# Side-chain swaps in a minibinder against a DUF4160 protein

The target was a DUF4160 domain-containing protein from Hyphomicrobiales.

Target sequence: MPTIVQLGNLKIQLYADDHNPPHFHVVTPDHDAQVSISDLSILRGSLRRSDYEQAVAWAREHMKEISDEWNRLNHR

Starting minibinder: GPDEIMSREEQLRERREIFRDWPEWVVEQIALQKGNPEAVRQFLDRMREALPPEEYERYRRALRRRGVL

This is the structural model for those sequences.
Amino acid sequence: MPTIVQLGNLKIQLYADDHNPPHFHVVTPDHDAQVSISDLSILRGSLRRSDYEQAVAWAREHMKEISDEWNRLNHR
Amino acid sequence: GPDEIMSREEQLRERREIFRDWPEWVVEQIALQKGNPEAVRQFLDRMREALPPEEYERYRRALRRRGVL
């Protein structure tokens, strides 16, 4: 399973062979989104503000790990 | 509110905070895309939308120093 962390009901996921630009997925029971690794913008989908803030708070503390894992999974 | 879907204005505010708080990270991530001009252009468009012109130009200079532009 491509989940790198679970924060309550929110999951942050990375997939192999995914499309550019580099992104991670934020998955909740009601919504999901692709979030850019470079600027944390929502590229596709939607999120509640609280879910976005929770995901980004974690991602800011782990951005290098997320970027490194994206590159490993997508041969960058 | 916190249970509402994020608006475009809220998304721009959060993006602007990242550009201001993490400038070296942003430059490094875009530099990894230097072989993909469309990805670089799309990023520059998002950056120009979020930042005042002076800050935007500072980023462009950093990207030029990295050979991205």
């Amino acid at each position: 399973m491509p989940t790198i962390v679970q924060l309550g009901n929110l999951k942050i996921q990375l997939y192999a062979d995914d499309h550019n630009p580099p992104h991670f997925h934020v998955v909740t029971p009601d919504h999901d989104a692709q979030v850019s690794i470079s600027d944390l913008s929502i590229l596709r989908g939607s999120l509640r503000r609280s879910d976005y803030e929770q995901a980004v708070a974690w991602a800011r503390e782990h951005m290098k790990e997320i970027s490194d894992e994206w590159n490993r999974l997508n041969h960058r | 509110g916190p249970d509402e879907i994020m608006s475009r204005e809220e998304q721009l505010r959060e993006r602007r905070e990242i550009f201001r708080d993490w400038p070296e990270w942003v430059v490094e991530q875009i530099a990894l895309q230097k072989g993909n001009p469309e990805a670089v252009r799309q990023f520059l468009d998002r950056m120009r939308e979020a930042l005042p012109p002076e800050e935007y130009e500072r980023y462009r200079r950093a990207l030029r120093r990295r050979g991205v532009l």

All structures and outcomes were computed rather than measured, with each effect on binding judged from a predicted interface.

## M6T

M6T, in the binder's N-terminal loop, underperformed the starting baseline in silico. Methionine had rested against target R49 and Y52, with a main-chain hydrogen bond to target L47. Threonine held none of these, and the loop's other contacts shifted. A short, β-branched side chain probably could not anchor this stretch.

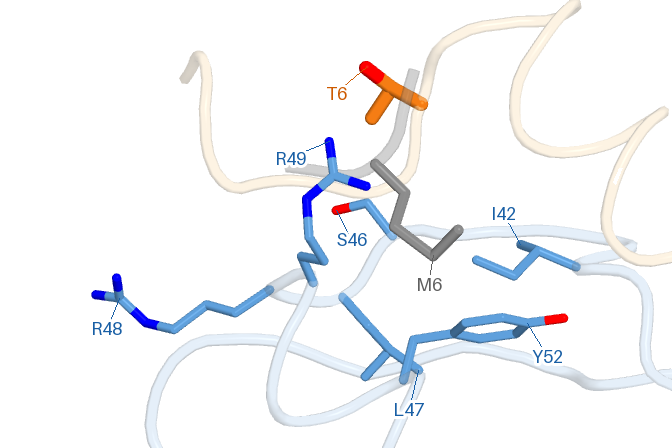
M6T, with the old side chain gray, the new one orange, and target residues including L47, R49 and Y52 blue. Throughout, dashed lines are the polar contacts of just the one model drawn; the description keeps to bonds found in a majority of the models.

## R15Y and Q29Y

Pairing R15Y in helix 1 with Q29Y in helix 2 was predicted to be severely damaging. Binder R15 had formed a salt bridge with target D39, and Q29 had lain against target S38. The variant could not be placed reliably, leaving its contacts and each swap's share unknown.

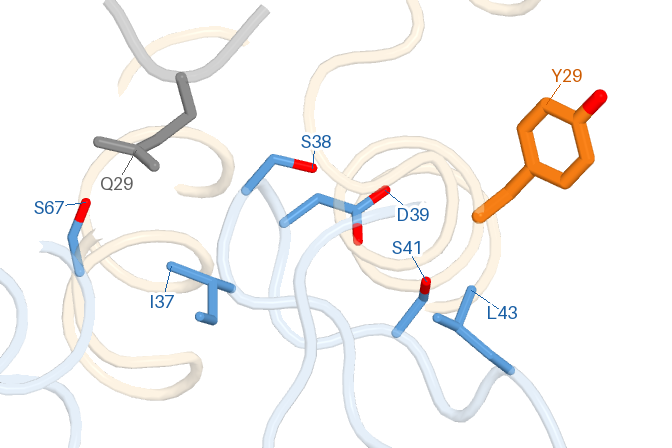
Q29Y, with the variant overlaid on the baseline pose, near target I37, S38 and S67.

## E14W and W22F

With E14W in helix 1 and W22F in the following loop, computed binding went up. E14 had paired with target R49 but sat near the like-charged target E53; tryptophan instead lay across target Y52 and E53. F22 settled against target R60, which W22 had only grazed. Less repulsion or closer packing could explain the gain, and both swaps entered the baseline.

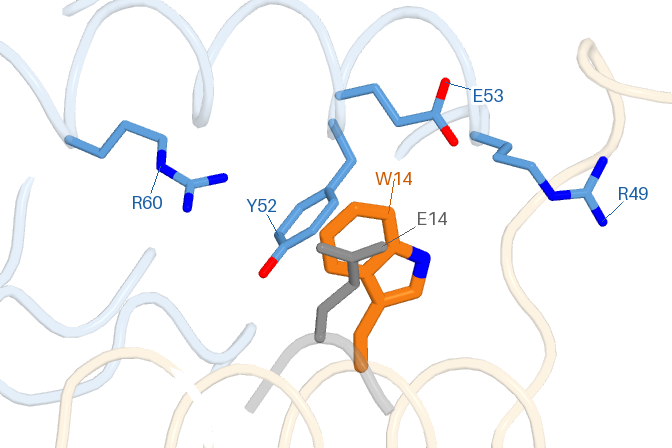
E14W among target R49, Y52, E53 and R60.

## V26L and N36D

V26L in helix 2, together with N36D in the next loop, was computed to be unfavorable. Leucine made fuller contact with target S38, while aspartate lost a marginal contact with target N20. Binder I5, W14 and I18 also each lost some packing, which may have outweighed the local gain.

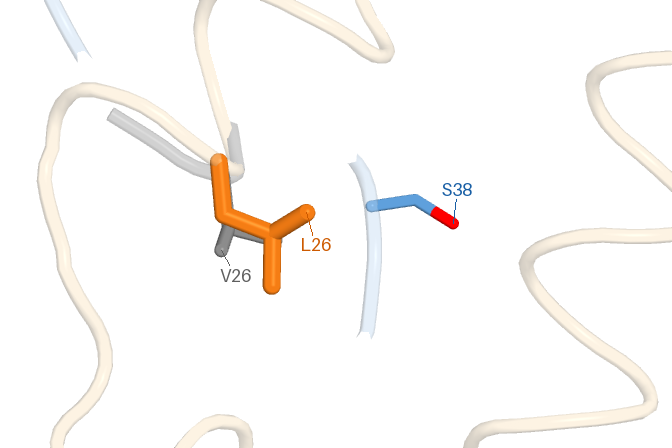
V26L beside target S38, with the old binder overlaid on the new pose.

## M6L and D21E

The variant carrying M6L and D21E outperformed the baseline in silico by a wide margin and replaced it. Leucine preserved methionine's contacts with target L47, R49 and Y52. In helix 1, D21 had lacked a stable partner, whereas glutamate, one methylene longer, formed a salt bridge with target R60. That reach is a plausible explanation, although this variant did not separate the swaps.

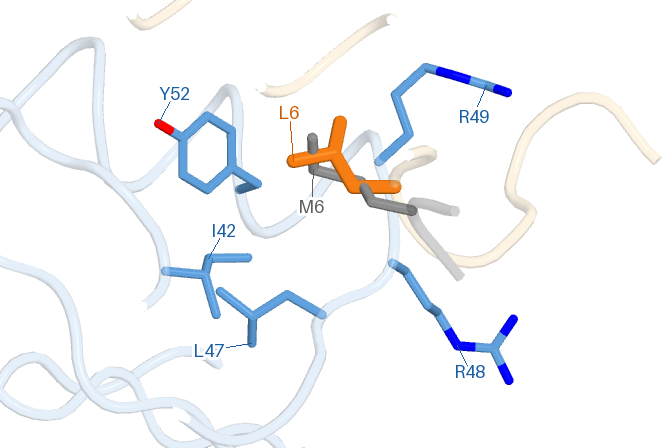
M6L with target L47, R49 and Y52.

## F19Y

F19Y, in helix 1, was predicted to be advantageous and was carried forward. The ring stayed against target D39 and gained a hydrogen bond to it, while binder R46 lost its salt bridge there. A hydroxyl presumably suited that carboxylate better than a bare ring did.

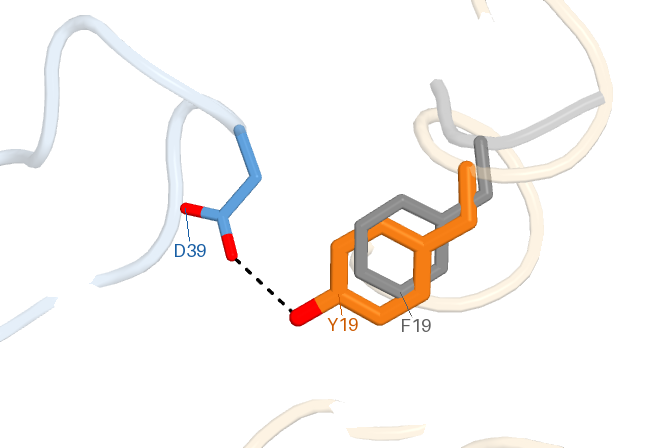
F19Y next to target D39.

## D3L and W25S

Computed binding fell sharply with D3L and W25S. In the N-terminal loop, D3 had hydrogen-bonded to target R48 and S50; leucine merely brushed R48. In helix 2, W25 had bonded to the backbone of target I37 and nestled against target M63, K64 and S67; serine scarcely reached M63. Either loss could have been costly.

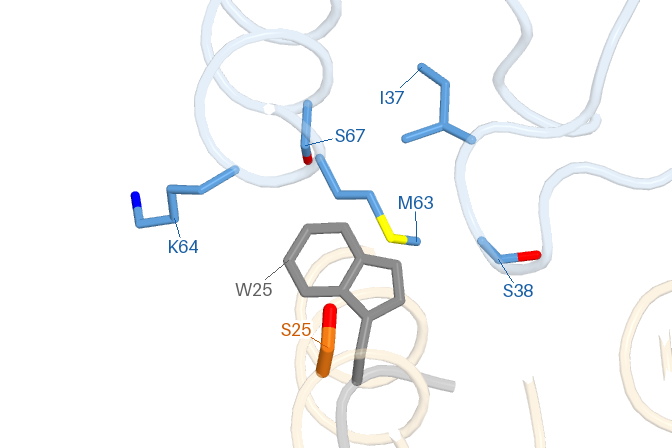
W25S with target I37, M63, K64 and S67.

## A39I

A39I, in helix 3, was computed to be favorable and joined the baseline. Alanine had made no lasting contact, but isoleucine reached target loop residues N20 and P21, and binder F43 shifted from target D39 to P21. The added bulk apparently built a small nonpolar patch around the proline.

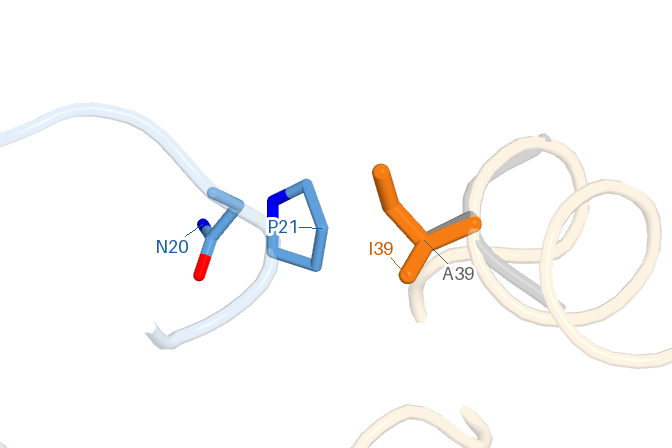
A39I beside target N20 and P21.

## E10Y

E10Y, in helix 1, underperformed badly in silico. Tyrosine still lay against target R49 but traded the salt bridge for a hydrogen bond. Binder P2 and D3 each lost a hydrogen bond, to target R49 and S50 respectively, so the bulky ring may have disturbed the neighboring loop.

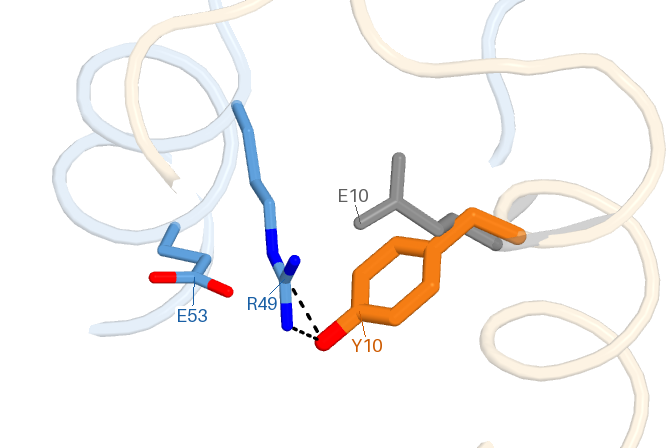
E10Y near target R49 and E53.

## D3E and F22N

Two loop swaps, D3E and F22N, were together predicted to be damaging. Glutamate kept the charge of D3 but not its hold on target R48 and S50, suggesting that length mattered. Asparagine gave up the ring's contacts with target R60 and M63. The separate costs were not resolved.

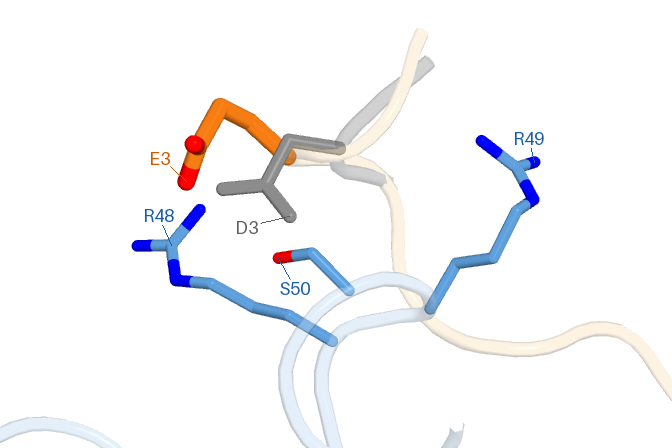
D3E with target R48, R49 and S50.

## E10A

E10A was predicted to be tolerated, with no gain to carry forward. Alanine lost both the salt bridge and the packing with target R49, while binder R15 gained contact with target D39. This ion pair seemed dispensable, which points to bulk as the trouble with tyrosine.

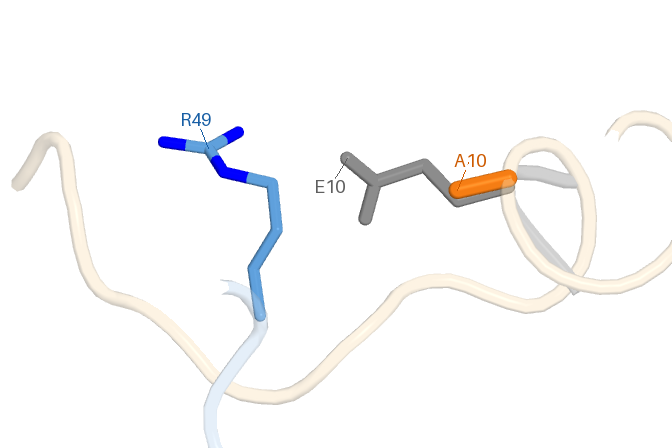
E10A beside target R49.

## E21Y

Computed binding went down with E21Y. The salt bridge to target R60 disappeared, tyrosine found no stable partner, and binder F22 lost contact with target M63. Like the earlier aspartate, this suggested that position 21 needed both negative charge and reach.

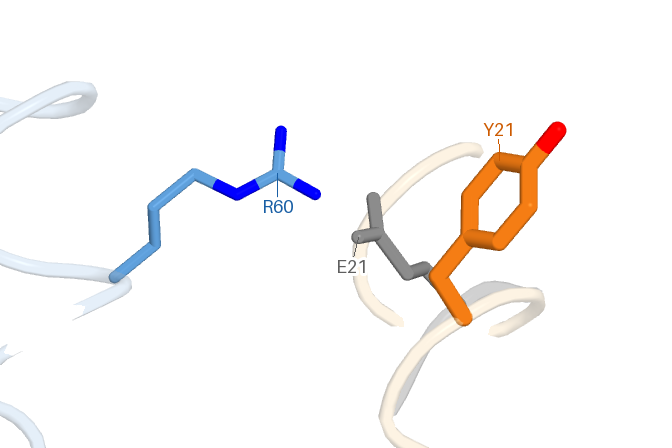
E21Y near target R60.

## I18E and F22S

I18E in helix 1, combined with F22S, was computed to be unfavorable. E18 stayed against target D39 and L40 and gained a salt bridge to target R60, but binder E21 lost its own. Serine abandoned the ring's contacts with target R60 and M63. In effect, the variant exchanged one ion pair for another while shedding packing.

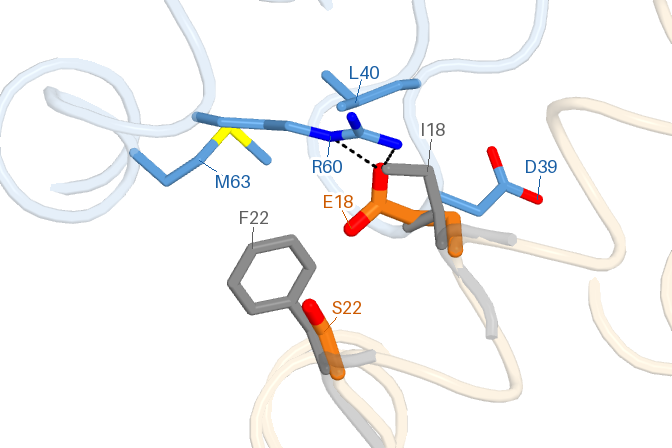
I18E and F22S with target D39, L40, R60 and M63.

## Q42M

Q42M, in helix 3, left computed binding essentially unchanged and was not kept. Methionine leaned on target P21, which glutamine had only skimmed. Perhaps binder I39 and F43 already covered the useful part of that proline.

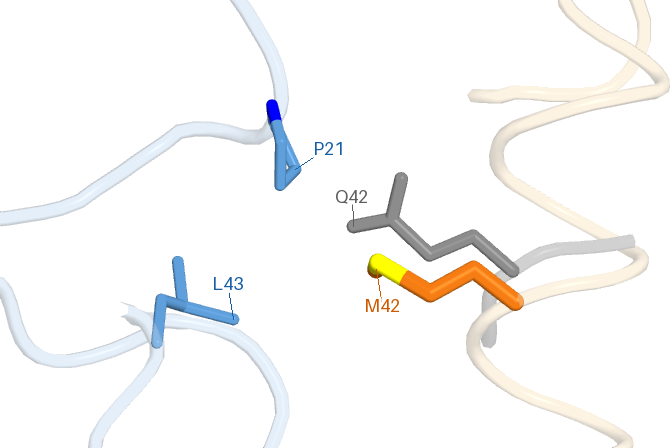
Q42M near target P21 and L43.

## E10S and Q29N

E10S with Q29N was predicted to be highly damaging. Serine lost contact with target R49, asparagine still met target S38, and binder R46 exchanged a hydrogen bond to the backbone of target I42 for a salt bridge with target D39. The tolerance of E10A casts suspicion on Q29N, but neither swap was isolated, and the contacts do not explain so large a drop.

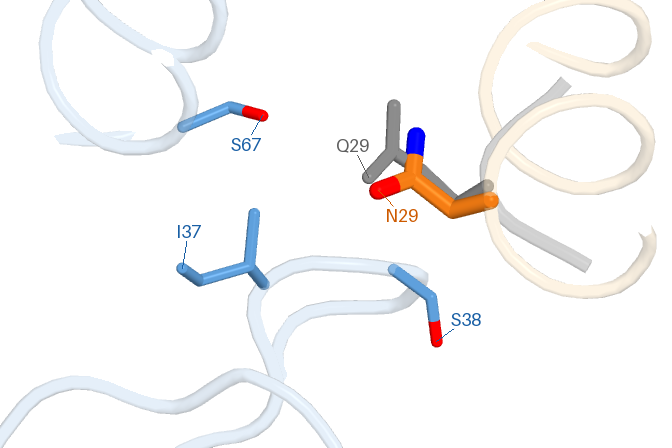
Q29N with target I37, S38 and S67.

## E4I

E4I, in the N-terminal loop, was neutral in silico, so the baseline stood. The hydrogen bond to target R49 survived, as one might expect of a bond between two backbones.

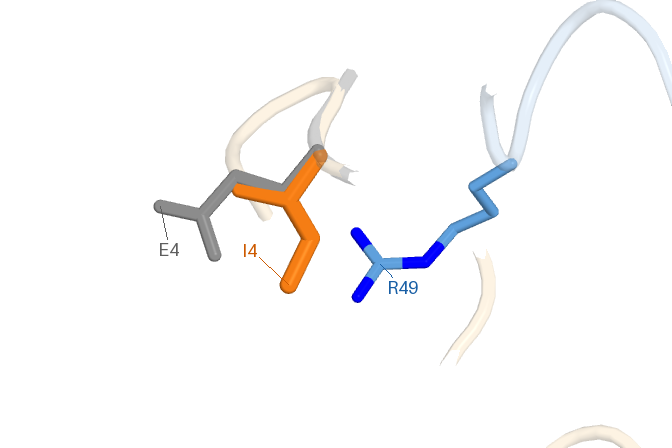
E4I beside target R49.

## E10Q

Computed binding held about level with E10Q, which was not adopted. Glutamine lost the salt bridge and made only glancing contact with target R49, again implying that the charge at binder position 10 was optional.

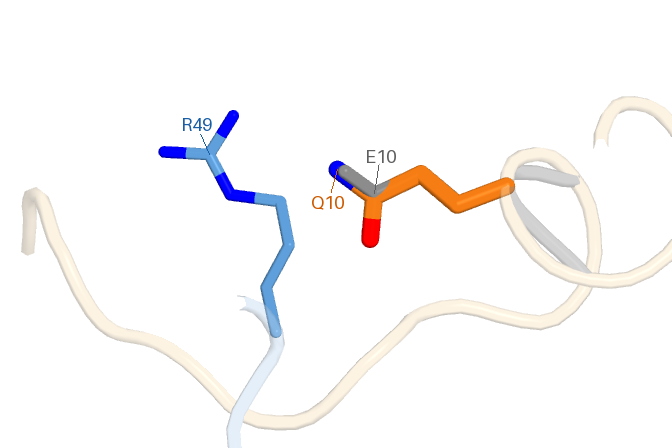
E10Q near target R49.

## W14R and L32R

W14R, together with L32R in helix 2, was computed to be strongly unfavorable. R14 paired with target E53 but lost tryptophan's contact with target V56 and approached target R49. Position 32, previously unengaged, bonded to target S67 and D68 but sat near target K64. Repulsion and lost aromatic surface probably outweighed the new bonds.

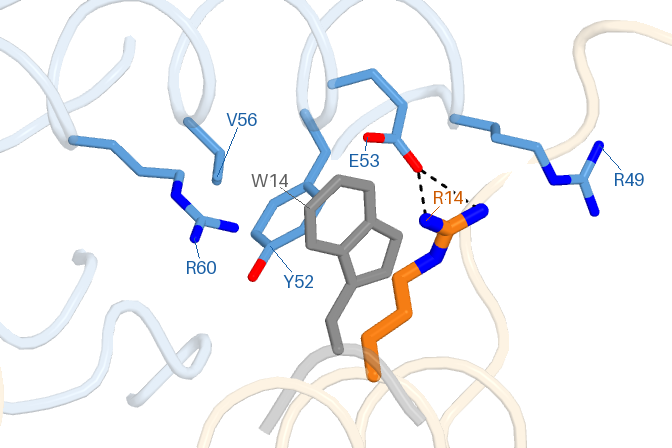
W14R among target R49, Y52, E53 and V56.

## M6L, E14W, F19Y, D21E, W22F and A39I together

The best design overall carried these six swaps and far outperformed the start in silico, with a confidently predicted interface.

Final sequence: GPDEILSREEQLRWRREIYREFPEWVVEQIALQKGNPEIVRQFLDRMREALPPEEYERYRRALRRRGVL

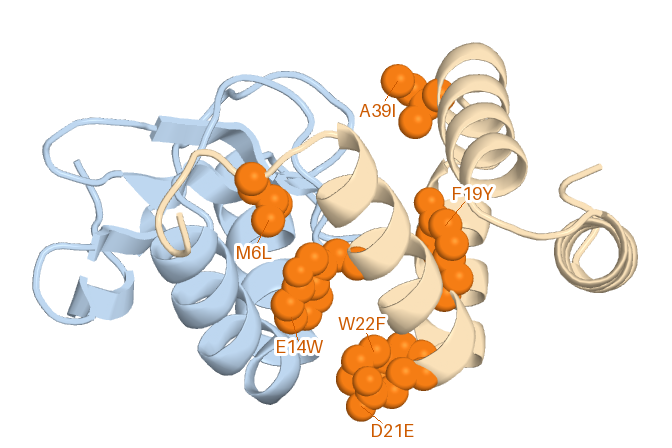
The final complex, with the target pale blue, the binder pale orange and the swapped side chains as orange spheres.

The predictions favored a binder whose N-terminal loop hydrogen-bonded along target L47 to S50, with aspartate at position 3 and leucine or methionine at 6. They also favored large, mostly nonpolar side chains across the interface: binder W14 on target Y52 and V56, F22 on target R60 and M63, W25 between target I37 and the helix bearing M63, and I39 on target P21. The preferred polar partners were tyrosine at binder position 19 for target D39 and glutamate at 21 for target R60.

Binder positions 4 and 42 accepted the swaps tried, and position 10 accepted alanine or glutamine but not tyrosine. The predictions also disfavored threonine at 6 and tyrosine at 21. On the less direct evidence of paired swaps, they argued against small polar residues at 22 or 25, replacing binder D3, R15 or Q29, and placing arginines beside the target's own positive charges.